# Fitting a nanobody to a Bacillus phage protein

A phenylalanine sits on a loop of our target, a phage protein from Bacillus, and the starting nanobody gathers several side chains around its ring. The binding effects described here, like the structures behind them, come from computation rather than experiment.

The target, possibly one domain of the full protein: MTRKEQFMELMKMTAIKGMTVFYFGVKMKDFPQEELIVNHVDNLDKKLEYIDKTYNDDMKHASGMVEITSFGHSLDMTTMPDDVIYEFDEEN

The starting nanobody: QVKLEESGGGLVQAGGSLRLSCAASGRINSRYYLGWFRQTPGKERELVAAIRWRGGRTHYADSVKGRFTISRDNAKSTVYLQMNSLKPEDTAVYYCAAGDLISAERYWGPGTQVTVSS

Structure prediction before any mutation:
């Protein structure tokens, strides 16, 4: 099973399991650290469609500049670390 | 599209200070990282400091820790690099950069020269 297949399977279960947030860690070339990006489940379908179109089976962006290095979902915001990036108000 | 323009470079004596500014125009979202890279002739650009557009996370190259401070003013769409205790080895062209952590788009300013004399 590819990393992308594992990602898609896990993310699709977010709403079914009653989770209200999903997240993925990203690492950009030349910038120092993995950053955790958190989204509300209402944005799930749009975000998965975007990732499916723009990231390869190894979860690397087609440009080679960004990799999704971790992923998951959570019950709500209270279980998320303090220093995450919230994407709730962003378009795609 | 994001457009970046640096200012504040110049000539300064060793031990002195400079403050670089990077004005961004265009749409910057919460998933942007902004930062400063520097380049000397014959070498690749190297990261100096980086800051998230939202939140408080910063990062510094080991060679500048304790001497340089990156900051931002979201209302002015501007990122700053305060450079203190400058050394001749800090001489370089300094580039402001922005990157979208999801789309992988990366933007560069034209660069500003910093020259530190002994």
């Amino acid at each position: 099973m590819t990393r992308k297949e594992q990602f898609m399977e896990l993310m699709k279960m977010t709403a079914i399991k009653g989770m209200t947030v999903f997240y993925f860690g990203v690492k950009m070339k030349d910038f120092p650290q993995e950053e955790l990006i958190v989204n509300h489940v209402d944005n799930l379908d749009k975000k998965l469609e975007y990732i499916d179109k723009t990231y390869n089976d190894d979860m690397k962006h087609a440009s080679g500049m960004v990799e999704i290095t971790s992923f998951g979902h959570s019950l709500d915001m209270t279980t998320m670390p303090d220093d995450v990036i919230y994407e709730f108000d962003e378009e795609n | 599209q994001v457009k970046l323009e640096e200012s504040g470079g110049g000539l300064v004596q060793a031990g002195g200070s400079l403050r670089l500014s990077c004005a961004a125009s265009g749409r910057i979202n919460s998933r942007y990282y902004l930062g400063w890279f520097r380049q000397t002739p014959g070498k690749e650009r190297e990261l100096v400091a980086a800051i998230r557009w939202r939140g408080g996370r910063t990062h510094y190259a080991d060679s500048v820790k304790g001497r340089f401070t990156i900051s931002r003013d979201n209302a002015k769409s501007t990122v700053y690099l305060q450079m203190n205790s400058l050394k001749p080895e800090d001489t370089a062209v300094y580039y402001c950069a922005a990157g979208d952590l999801i789309s992988a788009e990366r933007y560069w300013g034209p660069g500003t020269q910093v020259t530190v004399s002994s």

That phenylalanine is the target's F31. Numbering runs sequentially along each chain, without an antibody scheme. Each mutant is made from, and compared with, the best design so far, called the working design.

## 1. S103T

Problem: What does S to T at position 103, in the nanobody's CDR3, do?

Solution: The mutant ranks better and becomes the working design. Both residues make a backbone hydrogen bond to target H61, so the contacts don't explain the gain. Threonine's branched side chain may help steady the loop.

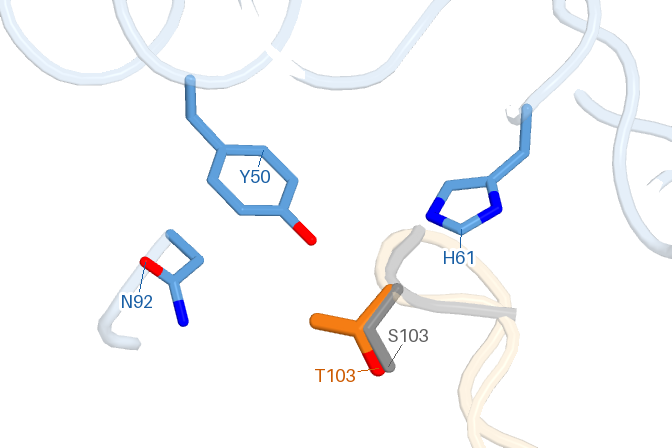
S103T near target Y50, H61 and N92, with the old side chain gray, the new one orange and target residues blue. In every panel, a dashed line is a polar contact in that particular model; the description keeps to bonds found in a majority of the models.

## 2. R106N

Problem: How does R to N at position 106, also in CDR3, fare?

Solution: It is expected to reduce affinity, so R106 stays. Arginine forms a salt bridge with target D30 and a hydrogen bond to the backbone of target K29. Short, neutral asparagine makes neither and rests against target M65, suggesting that reach and charge matter here.

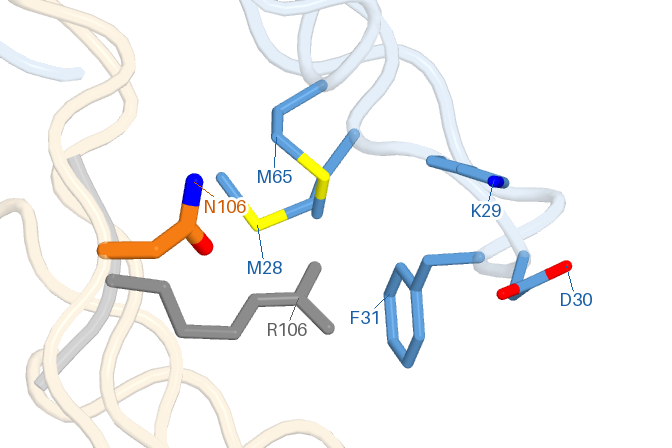
R106N with target K29, D30 and M65.

## 3. R106Y

Problem: What about R to Y at position 106?

Solution: The modelled interaction gets weaker, and the mutation is dropped. Tyrosine lies against target M28 and M65 but gives up the bonds to K29 and D30. Greasy contact apparently cannot replace arginine's polar links.

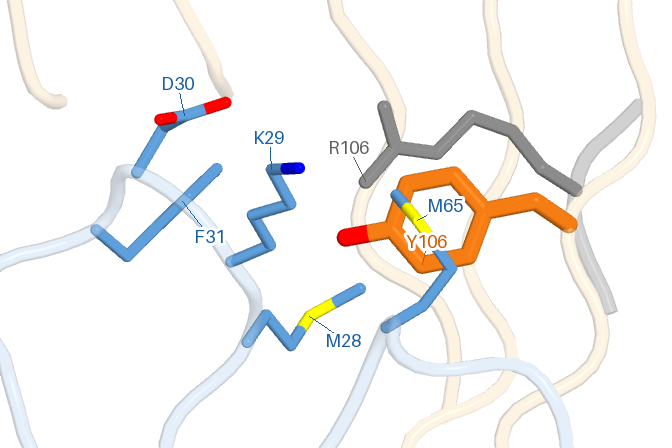
R106Y with target M28, K29, D30 and M65.

## 4. T103I

Problem: What follows from T to I at position 103?

Solution: The ranking hardly moves, and T103 is retained. Isoleucine only grazes target Y50 and H61, and the backbone hydrogen bond to H61 disappears. The nanobody's A104 gains one to target S63, which may compensate.

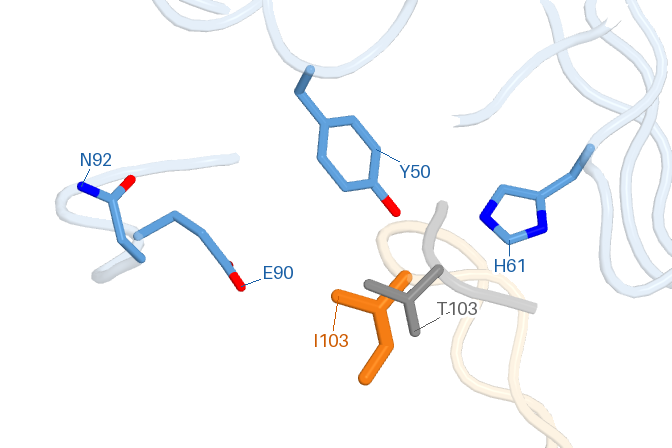
T103I beside target Y50 and H61.

## 5. D100K

Problem: How does the design respond to D to K at position 100, in CDR3?

Solution: The mutant ranks far worse and is discarded. Aspartate only brushes target M28 and V66, and lysine finds no lasting partner. Elsewhere, the nanobody's R52 and L101 stop packing against target E35. With so little direct contact to lose, the charge reversal may act by disturbing the loop's shape.

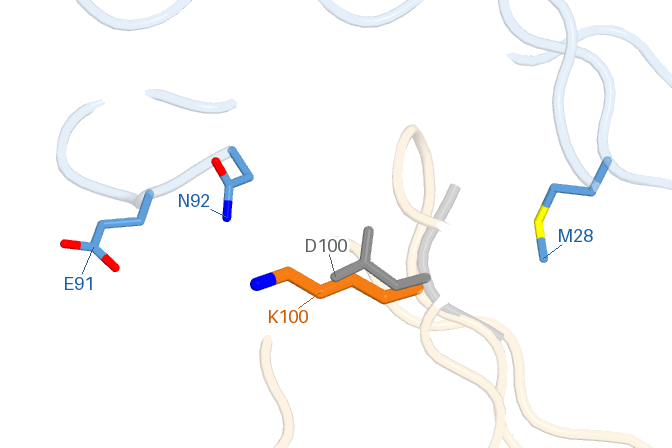
D100K near target M28, E91 and N92.

## 6. Y33F

Problem: What is the effect of Y to F at position 33, in CDR1?

Solution: This mutant is less likely to bind, by the model, and is set aside. Tyrosine touches target F31 and E35, hydrogen bonding to the latter. Phenylalanine keeps only F31. One reading is that a bulky ring fits less well here without a hydroxyl to engage its polar neighbor.

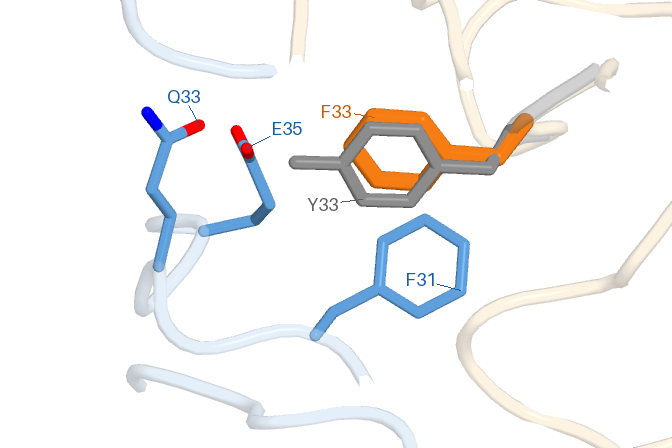
Y33F with target F31, Q33 and E35.

## 7. A104G

Problem: Does A to G at position 104, in CDR3, make a difference?

Solution: Predicted binding is about the same, so A104 remains. Alanine nestles against target H61 and V66, whereas glycine merely skims the surface. The nanobody's I102 gains a backbone hydrogen bond to target Y50, while its R31 loses a salt bridge to target E87. These shifts may balance out.

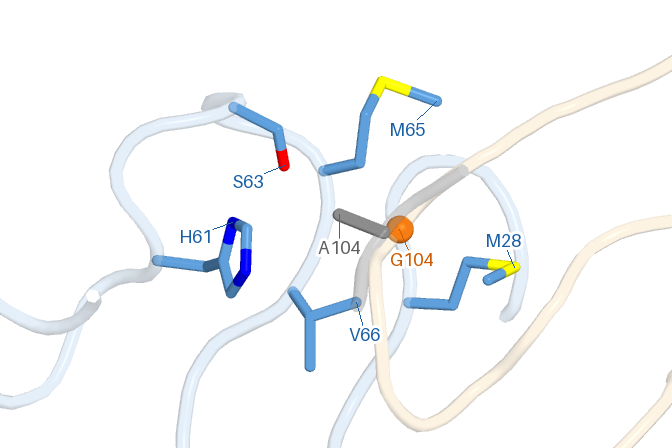
A104G among target H61, S63, M65 and V66.

## 8. I102L

Problem: What comes of I to L at position 102, in CDR3?

Solution: The mutation is expected to enhance affinity and joins T103 in the working design. Isoleucine contacts target F24, I37 and Y50. Leucine trades I37 for packing against target Y55 and keeps the backbone hydrogen bond to that tyrosine, while the nanobody's R31 takes up I37. Branching farther from the backbone probably suits this aromatic pocket, even though a few other CDR3 contacts lapse.

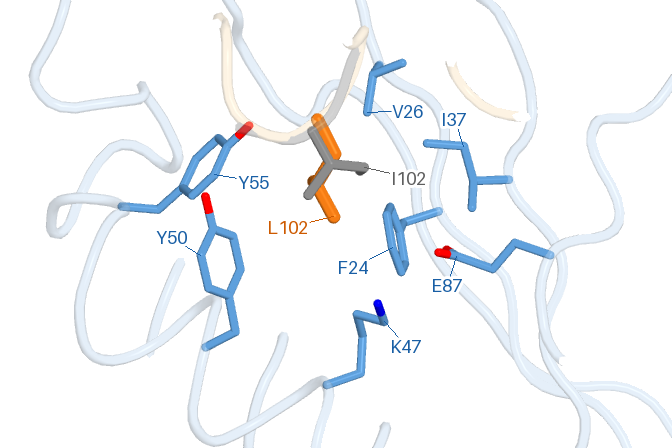
I102L with target F24, I37, Y50 and Y55.

## 9. L101M

Problem: Next door, how does L to M at position 101 perform?

Solution: The two designs rank about level, and L101 is kept. Both side chains lie against target M28 and E35, so either flexible methionine or branched leucine seems to fill the space. New contacts from the nanobody's H59 to target F31 and E35 bring no evident benefit.

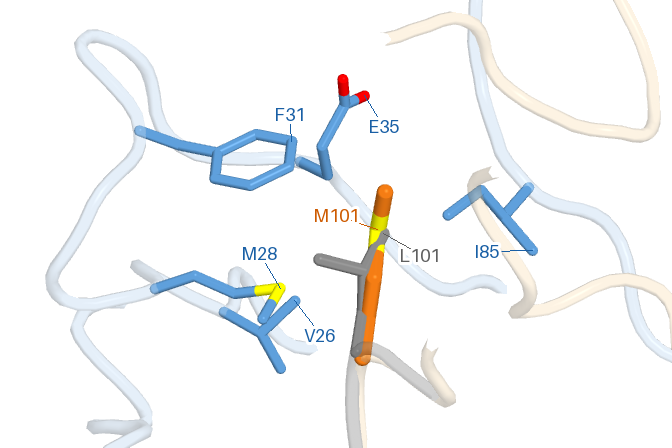
L101M beside target M28 and E35.

## 10. L102S

Problem: What happens with L to S at position 102?

Solution: It is predicted to impair binding severely, so leucine stays. Serine leaves target F24, Y50 and Y55, losing the backbone hydrogen bond too, and bonds to target E87 instead. A small polar group likely leaves the hydrophobic pocket unfilled, a cost the new hydrogen bond does not repay.

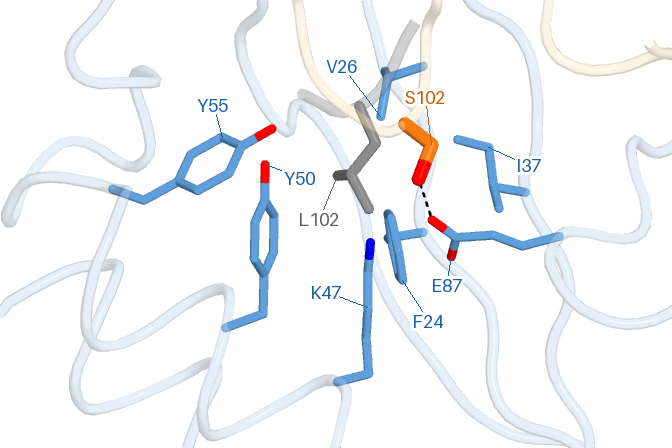
L102S with target F24, Y50, Y55 and E87.

## 11. Y33I

Problem: Back in CDR1, what does Y to I at position 33 bring?

Solution: The modelled interaction gets stronger, and I33 enters the working design. By now tyrosine touches target M28 and F31, without its earlier bond to E35. Isoleucine keeps only F31, but nanobody residues F37, L47 and H59 gain contacts with target F31, P32 and Q33, respectively. Removing the ring may let this target loop settle closer, which phenylalanine would not allow.

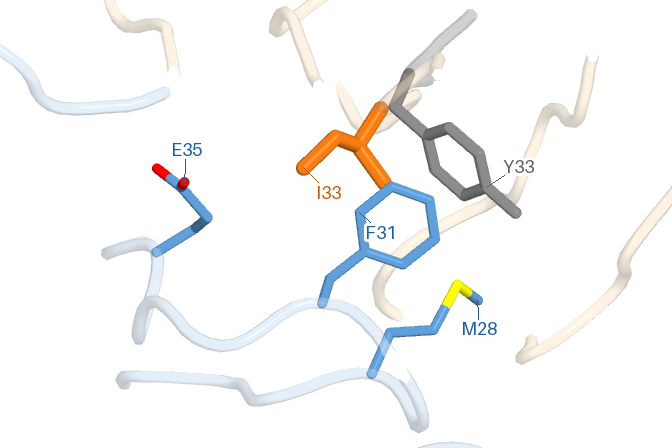
Y33I with target M28, F31 and E35.

## 12. N29F

Problem: How does N to F at position 29, in CDR1, compare?

Solution: Expected affinity is essentially unchanged, and the mutation is not adopted. Asparagine has no stable partner in the working design. Phenylalanine reaches target E91, but a charged residue near the chain's end probably offers a ring little, and contacts with target I37 and P32 fade elsewhere.

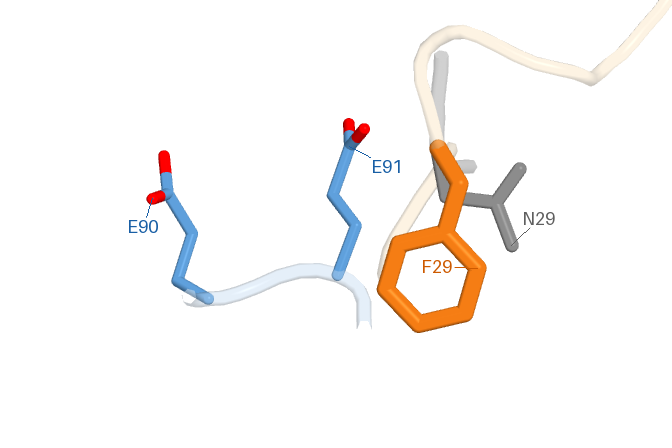
N29F near target E90 and E91.

## 13. R52W

Problem: In CDR2, what results from R to W at position 52?

Solution: The mutant is much less likely to bind, by the model, and R52 stays. Arginine packs against target E35 and forms a salt bridge with it. Tryptophan substitutes a hydrogen bond and adds contact with target I85, while the nanobody's H59 loses target Q33. The lost charge need not be the cause, since the large, rigid ring may simply fit badly.

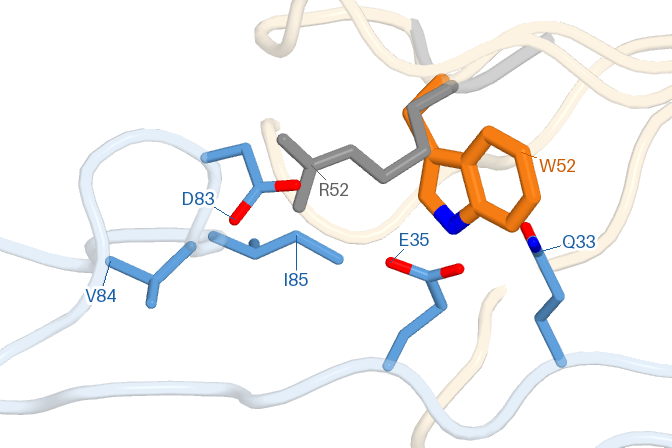
R52W with target Q33, E35 and I85.

## 14. N29S

Problem: Where does N to S at position 29 leave the design?

Solution: It ranks much as before, and N29 is retained. Neither residue holds a steady contact with the target, consistent with a tolerant position at the edge of the interface.

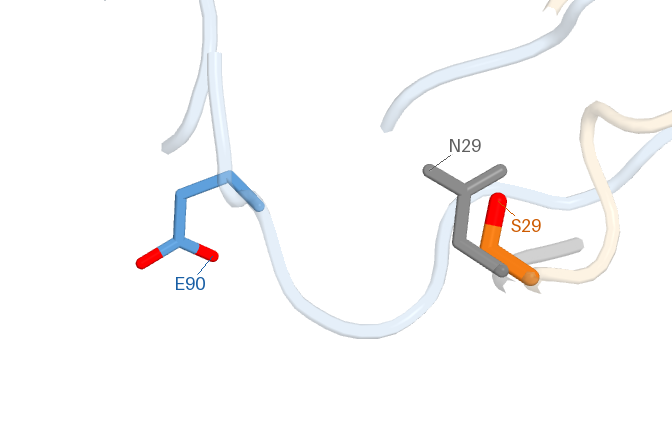
N29S near target E90.

## 15. G99F

Problem: What does G to F at position 99, in CDR3, change?

Solution: The mutant ranks worse and is not carried forward. Glycine scarcely meets target M28, while phenylalanine presses on both M28 and F31. However, the nanobody's framework residues F37 and L47 lose contacts across target D30, F31 and P32. The added ring seems to push that loop away from its seat.

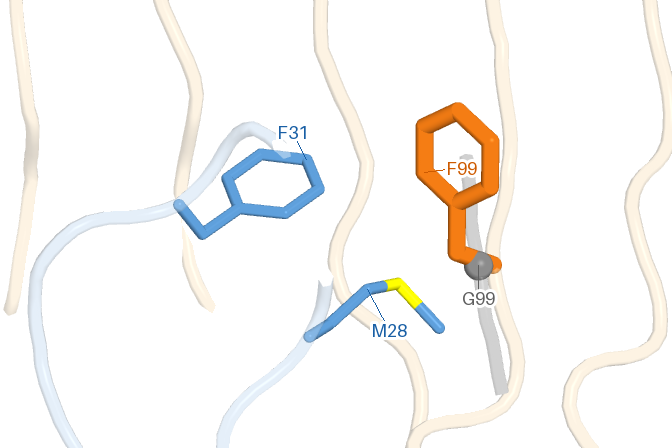
G99F with target M28 and F31.

## 16. R52P

Problem: How does R to P at position 52 turn out?

Solution: The modelled interaction is about as strong as before, and the working design keeps R52. Proline gives up the salt bridge to target E35 and touches target I85 instead. That bridge therefore looks dispensable, perhaps because the nanobody's R57 can also pair with E35. This points to bulk as tryptophan's problem.

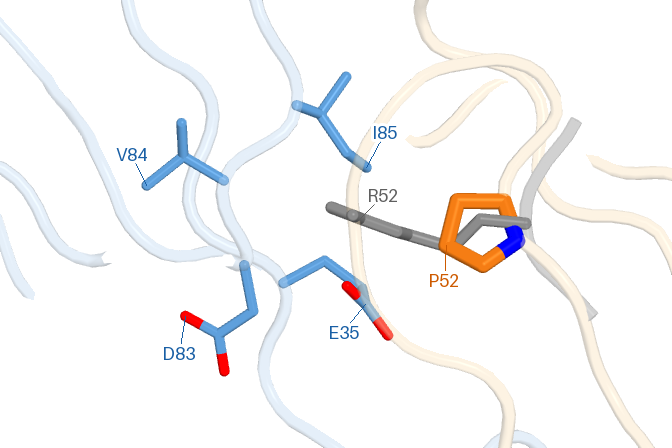
R52P with target E35 and I85.

## 17. L102I

Problem: With I33 in place, what does L to I at position 102 do?

Solution: The reversal is expected to reduce affinity, so L102 is kept. Leucine sits among target F24, Y50, I51 and Y55. Isoleucine shifts toward target I37 and E87, and its backbone hydrogen bond moves from Y55 to Y50. The two side chains are the same size, so shape is the likely difference.

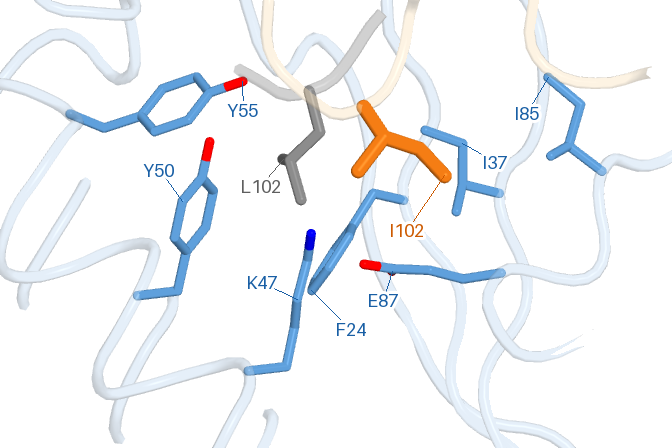
L102I with target F24, I37, Y50, Y55 and E87.

## What this target wants

The best design combines S103T, I102L and Y33I. It ranks far better than the start, and its interface is predicted with confidence.

Its sequence: QVKLEESGGGLVQAGGSLRLSCAASGRINSRYILGWFRQTPGKERELVAAIRWRGGRTHYADSVKGRFTISRDNAKSTVYLQMNSLKPEDTAVYYCAAGDLLTAERYWGPGTQVTVSS

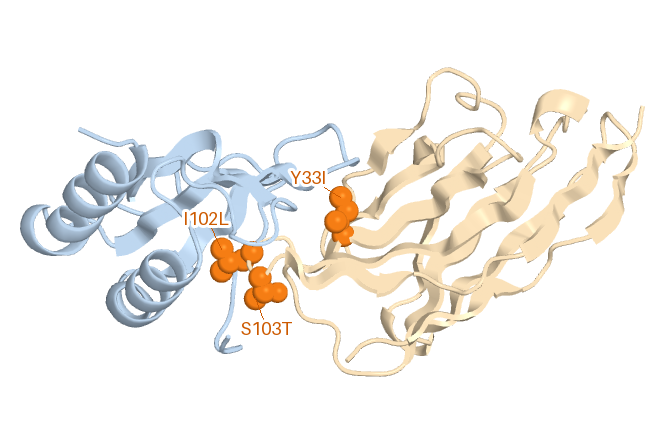
The final complex, with the target pale blue, the nanobody pale orange and the side chains that differ from the start as orange spheres.

The predictions favor leucine at nanobody position 102, filling the pocket of target F24, Y50, I51 and Y55. Isoleucine does worse there, and serine far worse. Beside it, threonine at 103 is preferred to serine and keeps the backbone bond to target H61, although isoleucine does about as well. Position 101 accepts leucine or methionine.

Target F31 appears to want a close hydrophobic seat, formed by the nanobody's I33, F37, L47 and A50. The model prefers isoleucine to an aromatic ring at 33, and glycine to phenylalanine at 99.

Among the charged residues, the predictions favor arginine at nanobody position 106, reaching target D30 and the K29 backbone, and aspartate over lysine at 100. The nanobody's R57 pairs with target E35 and D83, but its importance is untested. Position 52 takes arginine or proline, and positions 29 and 104 tolerate the substitutions tried.

The changes to avoid, by the model, are emptying the pocket at 102, reversing the charge at 100, giving up arginine at 106, and crowding positions 52 or 99 with a large ring.